The binder, a nanobody, covered a surface of a DUF952 domain-containing protein from Halobacteria where a valine-rich helix meets a loop of acidic residues, glycines and serines. A phenylalanine from a neighboring strand added to the nonpolar part of this surface, and a second loop bordered it. All structures and effects described here were predicted, and no binding measurements were used.

Target sequence: MAYIAHILAPADWETFEQTEEYRPASLDEQGFVHCSKLGQIVVVADVAHAHRDEWVLLLLDESRLEAPVRYETNEDGGSSFPHVYGPLTLDAVVDSFDFERDQTGFRLPEGLLNYESVR

Starting nanobody sequence: EVQLVESGGGLVQPGGSLRLSCAASGFTISRRAMAWFRQAPGKEREFVAESFGPLGIDYGASVVGRFTMSRDDSKNTVYLQMNSLRAEDTAVYYCAAVQYTEYDRRFPYWGQGTLVTVSS

Modelled complex:
């Protein structure tokens, strides 16, 4: 069982909760939704999400996603990132967390650590 | 001026161990992703390990279970403990600073490398 994460604006999460489906711009533009392994969340957030202080972090159960998940790297190599080749559906969301930046940067929500189960 | 300086390479017999160090200057490694790569003669550069700062470490498939990456933020240094070395581990090992850009990453800074030779 693998958990992956996605970061989105609170307004987008409200819409996702209502419509039960999430189609970010990357799905149309690149063909997939960008997600992260749990260890990648903070480094991605510090770069890509620092222009706002308040976000929502979604924890997704990969096995509940209908769309294919591919773990891909770029031409430079390094760690792979999970890409979801289709919209996210609400039934794949295991939990959601307020995800905020303070003076020192983003911090993982404490409740997220309850989901680390495999070494 | 940003610099990464690897050290600890050398000649070792199969089954042996080495510990590589990478000292950073010109920036702090705290909260930054850092990586190890290697390049054997005549081969493409290969991913070895990446530390994401406060959370875990990913390893390349060829080294998982044998290599351990660690960091000491107080010394601004990352390490690679290499155990159970094999001839195919012979390579120049490079330290790199990782820069993420919206779910992608680049490696803007590299060290000059340290040679590890595994030979009987």
């Amino acid at each position: 069982m693998a958990y992956i994460a996605h970061i989105l604006a609170p307004a987008d999460w409200e819409t996702f909760e209502q419509t039960e489906e999430y189609r970010p711009a990357s799905l149309d533009e690149q063909g997939f939704v960008h997600c992260s392994k749990l260890g990648q969340i903070v480094v991605v957030a510090d770069v890509a999400h620092a222009h706002r202080d308040e976000w929502v972090l979604l924890l997704l159960d990969e096995s509940r996603l209908e769309a294919p998940v591919r773990y891909e790297t770029n031409e430079d190599g390094g760690s792979s990132f999970p890409h979801v080749y289709g919209p996210l559906t609400l039934d794949a969301v295991v939990d959601s967390f307020d995800f905020e930046r303070d003076q020192t940067g983003f911090r993982l929500p404490e409740g997220l650590l309850n989901y680390e189960s495999v070494r | 001026e940003v610099q990464l300086v690897e050290s600890g390479g050398g000649l070792v017999q199969p089954g042996g161990s080495l510990r590589l160090s990478c000292a950073a200057s010109g920036f702090t490694i705290s909260r930054r992703a850092m990586a190890w790569f290697r390049q054997a003669p005549g081969k493409e550069r290969e991913f070895v390990a990446e530390s994401f700062g406060p959370l875990g470490i990913d390893y390349g498939a060829s080294v998982v279970g044998r290599f351990t990456m660690s960091r000491d933020d107080s010394k601004n240094t990352v390490y690679l403990q290499m155990n159970s070395l094999r001839a195919e581990d012979t390579a120049v090992y490079y330290c790199a600073a990782v820069q993420y850009t919206e779910y992608d990453r680049r490696f803007p800074y590299w060290g000059q490398g340290t040679l590890v030779t595994v030979s009987s």

Residues are numbered sequentially along each chain, without an antibody numbering scheme. In the starting model, binder Arg31 in CDR1 formed a salt bridge with target Asp46, and binder Asp58 in CDR2 formed one with target Lys37. CDR3 spanned the target's helix and acidic loop. Each trial was compared with its parent, the best design up to that point.

## Trial 1: A33M and R106Y

The A33M/R106Y variant was predicted to bind much less strongly than the parent. Binder Ala33 in CDR1 had grazed target Val43, and binder Arg106 in CDR3 had grazed target Asp76. The variant could not be placed reliably, so its contacts were unknown. Methionine may have crowded the helix, or losing a positive charge near the acidic loop may have been costly. The starting design remained the parent.

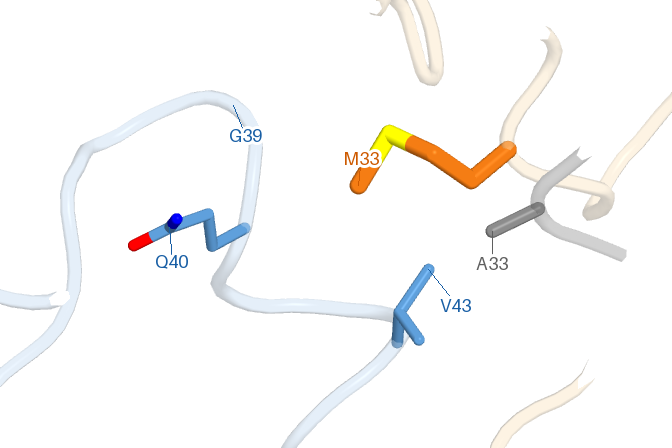
A33M is shown with target Gly39, Gln40 and Val43, with the old side chain in gray, the new one in orange and target residues in blue. Throughout, dashed lines are the polar contacts of just the one model drawn; some don't hold up in repeat predictions, and the text doesn't count them.

## Trial 2: G56F and T101I

Relative to the parent, G56F and T101I made the predicted interaction much stronger. Binder Gly56 in CDR2 had made no lasting contact, whereas Phe56 lay against target Lys37, Gly39 and Arg119. In CDR3, Thr101 had only brushed target Val47, whereas Ile101 nestled among target Val44, Val47 and Phe81. Both substitutions plausibly buried more nonpolar surface, although their contributions could not be separated.

The pose also shifted. Binder Tyr103 and Asp104 gained backbone hydrogen bonds to target Asn74 and Glu75, respectively, while binder Leu55 left target Leu108. Both substitutions were carried forward.

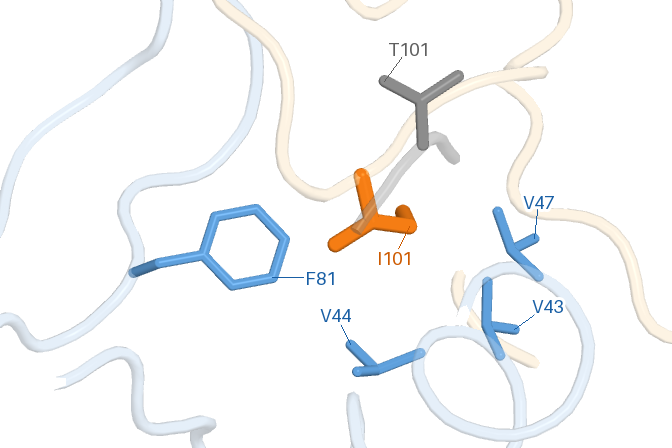
T101I is shown with target Val43, Val44, Val47 and Phe81.

## Trial 3: P54N and I57T

Once P54N and I57T were made in CDR2, the modelled interaction was strengthened. Binder Ile57 had been at the fringe of target Arg119, but Pro54 and both new residues lacked persistent contacts. Binder Arg31 gained packing against target Thr104. These contacts did little to explain the improvement, which may have come from a change in loop conformation. Both substitutions were kept.

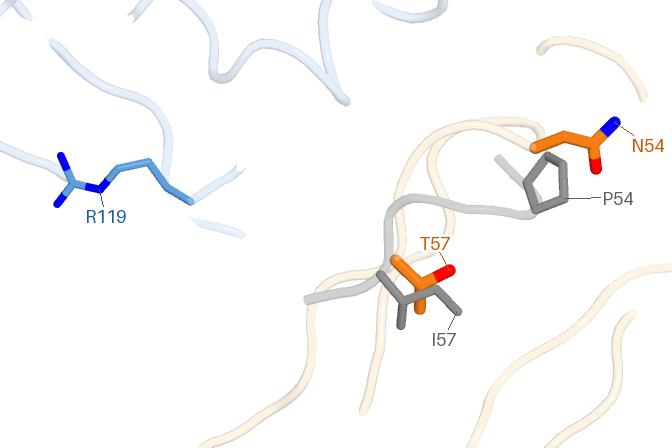
P54N and I57T are shown with target Arg119.

## Trial 4: E102D and P108T

The E102D/P108T variant, altered in CDR3, was predicted to bind more strongly. Binder Glu102 had rested against target His34, whereas the shorter Asp102 kept the charge but only skimmed target His34, Ala48 and Asn74. Neither proline nor threonine at binder position 108 engaged the target consistently. The contacts did not account for the gain. This variant became the parent.

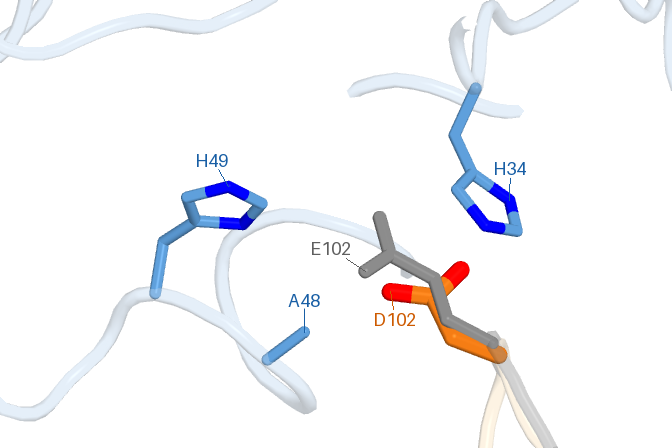
E102D is shown with target His34, Ala48 and His49.

## Trial 5: I101V and D102Q

Relative to the parent, I101V and D102Q made the computed interaction weaker. Binder Val101 lost the contacts of Ile101 with target Val44, Val47 and Phe81, and Gln102, like Asp102, stayed peripheral. Binder Tyr103 gained a hydrogen bond to target His49, but the backbone bonds to target Asn74 and Glu75 disappeared. Valine, one carbon smaller than isoleucine, may have been too short for the nonpolar patch, although D102Q could also have disturbed CDR3. Neither substitution was kept.

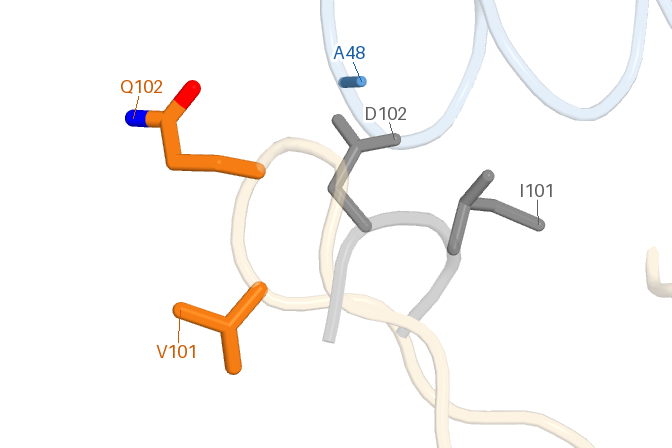
I101V and D102Q are shown with target Ala48, with the parent laid onto the new pose.

## Trial 6: D104G and R105Y

Once D104G and R105Y were made in CDR3, the predicted interaction was severely undermined. Binder Asp104 had formed a backbone hydrogen bond with target Glu75 despite their like charges, and Arg105 had formed a salt bridge with Glu75 while lying against target Asp76. Gly104 made no stable contact, and Tyr105 lay against target Phe81 instead. Any relief of charge repulsion was apparently outweighed by the lost hold on the acidic loop. The parent was retained.

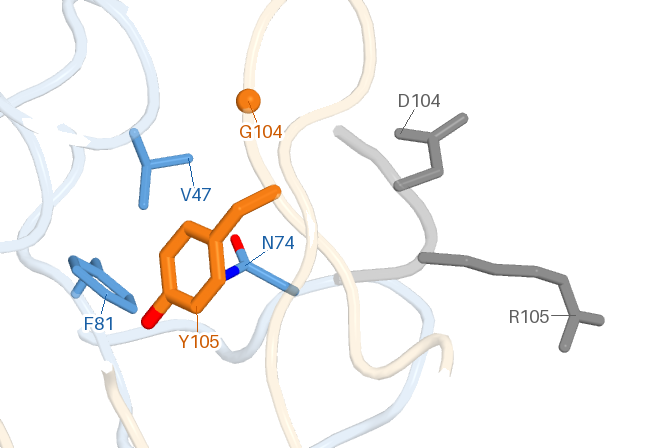
D104G and R105Y are shown with target Val47, Asn74 and Phe81, with the parent laid onto the new pose.

## Trial 7: D104L and R105L

The D104L/R105L variant was expected to bind much less strongly. Binder Leu104 lost the backbone bond to target Glu75. Leu105 touched target Val47 and bonded to target Asn74 through its backbone, but could not supply the salt bridge. Binder Ile101 also lost target Val44 and Val47. Nonpolar side chains thus seemed a poor exchange for the charged pair facing this polar loop, and the variant was discarded.

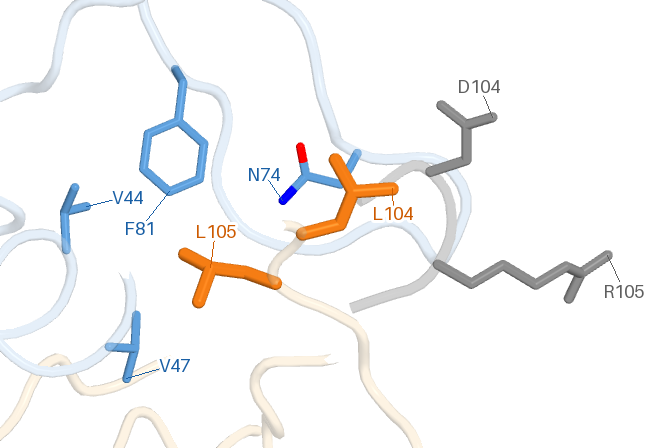
D104L and R105L are shown with target Val44, Val47, Asn74 and Phe81, with the parent laid onto the new pose.

## Trial 8: Y103E and D104E

Relative to the parent, Y103E and D104E made the modelled interaction weaker. Neither glutamate maintained contact, and the backbone bonds from these binder positions to target Asn74 and Glu75 were lost. Binder Arg105 lost its salt bridge, and Ile101 left the target valines. Added negative charge near an acidic loop may have contributed. However, glycine and leucine at position 104 had also lacked the backbone bond, suggesting that CDR3 shape mattered as well. The parent was unchanged.

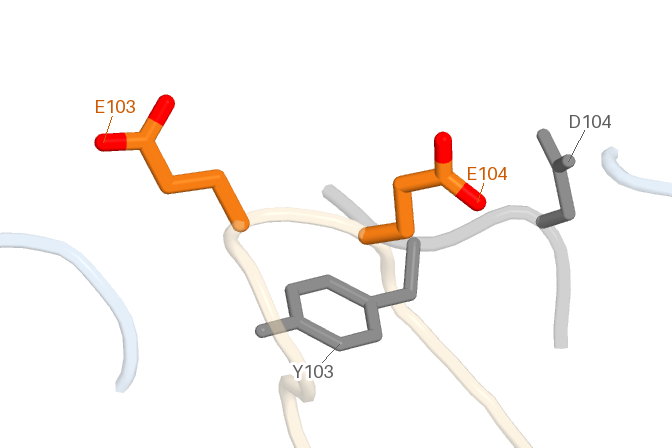
Y103E and D104E are shown with the parent laid onto the new pose and no target residue close enough to be drawn.

## Trial 9: F56V and Y103F

Once F56V and Y103F were made, the computed interaction was greatly weakened. In the parent, binder Phe56 covered target Lys37, Gly39 and Gln40, but Val56 reached only Gly39. Binder Phe103 preserved the backbone bond to target Asn74 and added contacts with target Gln30 and His34. The smaller footprint at position 56 was the more evident loss, although removal of the tyrosine hydroxyl may also have mattered. Both substitutions were dropped.

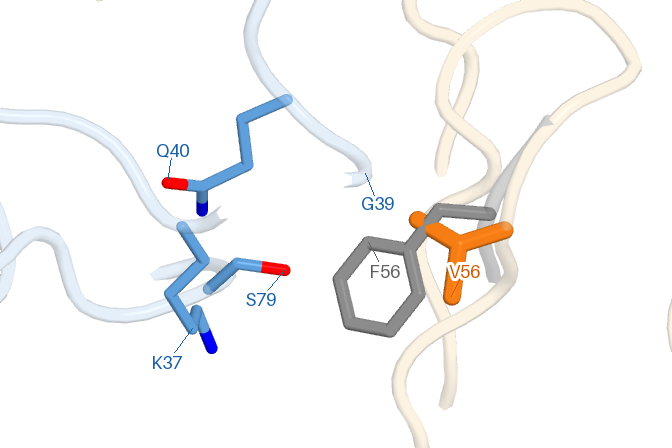
F56V is shown with target Lys37, Gly39, Gln40 and Ser79.

## Trial 10: D102G and R105I

The D102G/R105I variant was predicted to bind far less strongly. Binder Gly102 remained marginal, near target Val47 and Ala48. Ile105 leaned on target Asn74 in place of the arginine's contacts with Glu75 and Asp76, and binder Ile101 again lost both target valines. The missing salt bridge and a more flexible CDR3 were both plausible causes. The parent was retained.

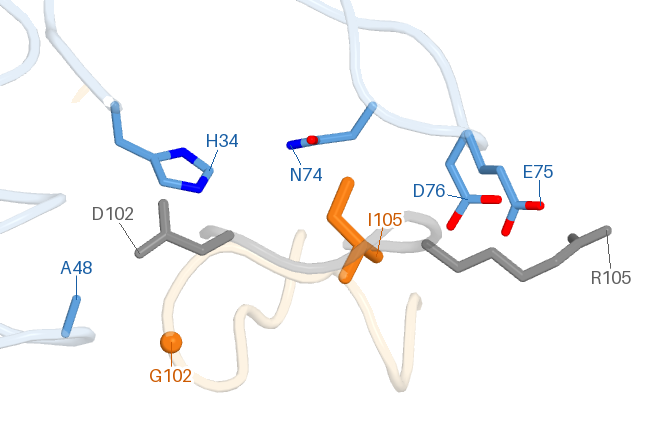
D102G and R105I are shown with target His34, Ala48, Asn74, Glu75 and Asp76.

## Trial 11: G53Q and F56V

Relative to the parent, G53Q and F56V in CDR2 made the predicted interaction much weaker. Binder Gly53 had grazed target Val43, whereas Gln53 pressed against both Val42 and Val43. Binder Val56 again reached only target Gly39, while binder Leu55 lost target Val42 and Ile101 lost target Val44. Glutamine may have displaced its neighbors, and its new contacts did not appear to make up for the missing aromatic ring. Neither substitution was adopted.

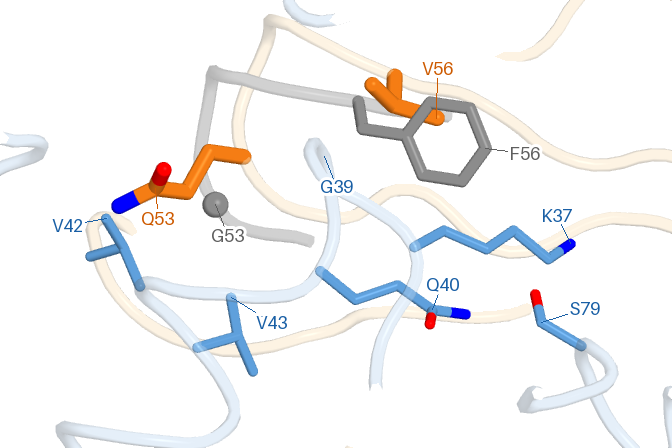
G53Q and F56V are shown with target Lys37, Gly39, Gln40, Val42, Val43 and Ser79.

## Trial 12: R31F and R105I

Once R31F and R105I were made, the modelled interaction was undermined. Binder Arg31 had paired with target Asp46 and hydrogen-bonded to the backbone of target Thr104 and Phe106. Phe31, whose ring could provide neither interaction, had no lasting contact. Binder Ile105 gave up the salt bridge to target Glu75 and only brushed Asn74. The pose shifted, and binder Tyr100 gained target Val43 and Phe81, perhaps partly offsetting the loss of both arginines. The variant was set aside.

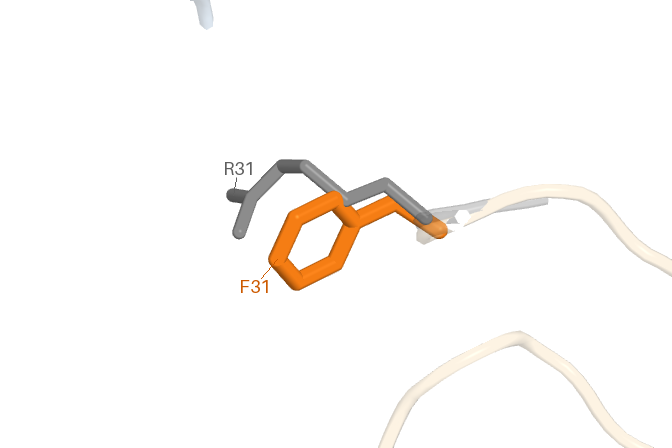
R31F is shown with the parent laid onto the new pose and no target residue close enough to be drawn.

## Trial 13: F52K and L55R

The F52K/L55R variant, altered in CDR2, was expected to bind much less strongly. Binder Phe52 had sat among target Gln40, Val43, Ser79 and Phe81, and Leu55 against target Val42. No dependable binding mode emerged for the variant. Burying positive charges against this largely nonpolar surface would probably have been costly. The parent was kept.

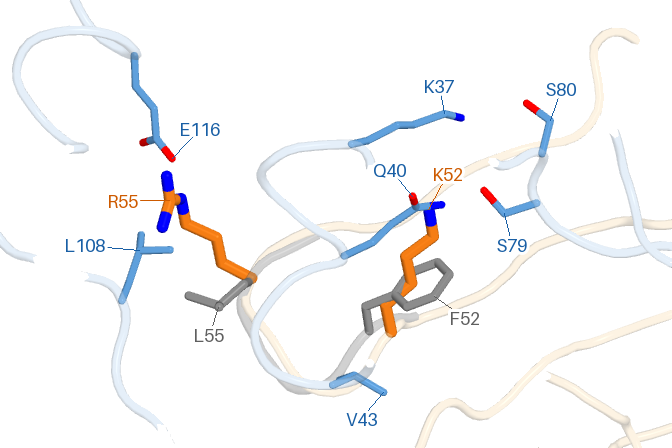
F52K and L55R are shown on the parent's pose, with target residues including Lys37, Gln40, Val43 and Ser79.

## Trial 14: Y103F and F107Y

Relative to the parent, Y103F and F107Y in CDR3 made the computed interaction weaker. Binder Phe103 lay against target His34, without the backbone bond that Tyr103 had made to target Asn74. Tyr107 reproduced the contacts of Phe107 with target Asp76 and Gly78. Binder framework residue Arg45 gained a salt bridge with Asp76, but binder Arg106 lost its hydrogen bond to Asn74. A looser hold on Asn74 may have explained the decline. Neither substitution was retained.

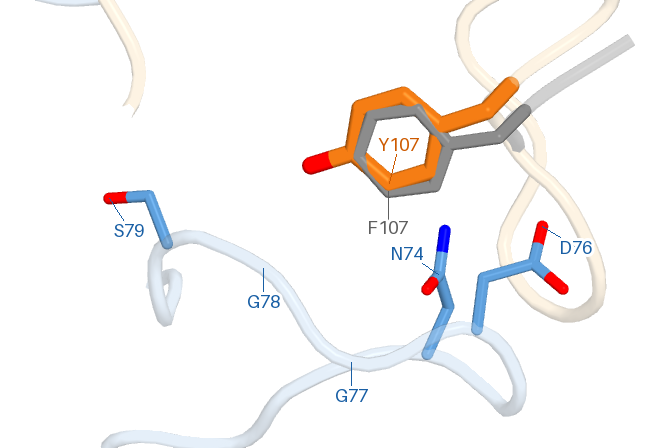
F107Y is shown with target Asn74, Asp76, Gly77, Gly78 and Ser79.

## Trial 15: F56I and R105Y

Once F56I and R105Y were made, the predicted interaction was greatly weakened, and the pose shifted. Binder Ile56 kept target Gly39 but exchanged Lys37 and Gln40 for Leu38 and Leu113. Binder Tyr105 lost the salt bridge and only skimmed target Asn74, while Arg31 lost its hydrogen bond to the backbone of target Phe106. The new nonpolar contacts apparently could not compensate, and the parent stood.

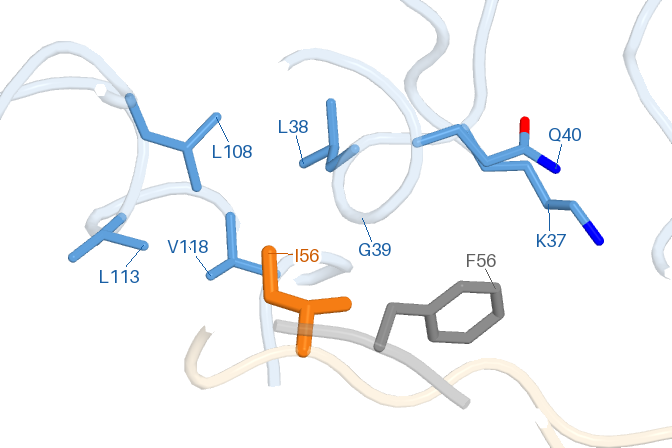
F56I is shown with target residues including Lys37, Leu38, Gly39, Gln40 and Leu113.

## Trial 16: E50S and F56I

The E50S/F56I variant was predicted to bind much less strongly. Binder Glu50 in CDR2 had hydrogen-bonded to the backbone of target Ser79, and Phe56 had covered the start of the target helix. The variant's placement was too uncertain to assign contacts. Serine may have been too short to reach Ser79, compounding the loss of the ring at position 56. The variant was not carried forward.

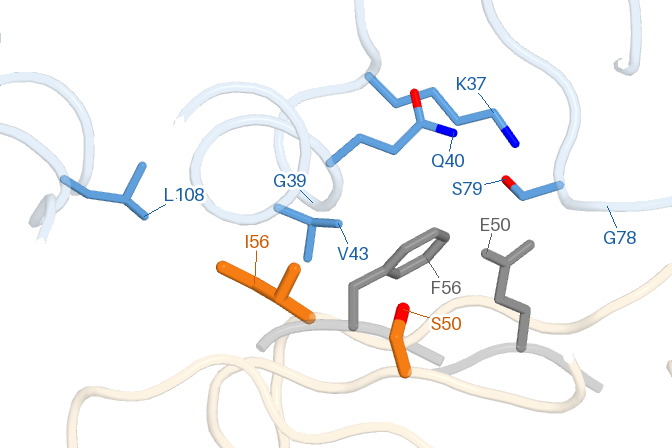
E50S and F56I are shown with target residues including Lys37, Gly39, Gln40 and Ser79.

## The resulting design

The best design came from trial 4 and carried P54N, G56F, I57T, T101I, E102D and P108T. It was predicted to bind much more strongly than the starting nanobody, with a confidently modelled interface.

Final nanobody sequence: EVQLVESGGGLVQPGGSLRLSCAASGFTISRRAMAWFRQAPGKEREFVAESFGNLFTDYGASVVGRFTMSRDDSKNTVYLQMNSLRAEDTAVYYCAAVQYIDYDRRFTYWGQGTLVTVSS

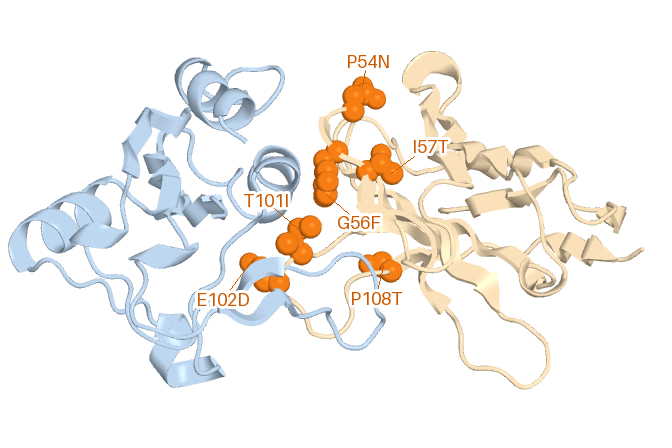
The whole final complex is shown with the target in pale blue, the binder in pale orange and side chains that differ from the start as orange spheres.

Because substitutions were made in pairs, preferences at single positions remained inferences. Along the target helix, the predictions favored substantial nonpolar side chains on the binder: Phe56 over target Lys37, Gly39 and Gln40, Phe52 between target Val43 and Phe81, Leu55 on target Val42, and Ile101 against target Val44, Val47 and Phe81.

Around this core, they favored complementary polar groups. Binder Arg31 paired with target Asp46, and binder Arg105 with target Glu75. Binder Glu50 and Asp58 held target Ser79, with Asp58 also pairing with target Lys37, although that aspartate was never varied. Binder Tyr103, Asp104, Arg106 and Phe107 secured target Asn74 to Asp76, largely through backbone hydrogen bonds.

The predictions disfavored variants that shrank binder position 56 or 101, put positive charges at 52 and 55, placed glutamates at 103 and 104, or replaced Arg105 with an uncharged residue. New contacts elsewhere did not rescue variants that had loosened their hold on the nonpolar helix surface or the acidic loop.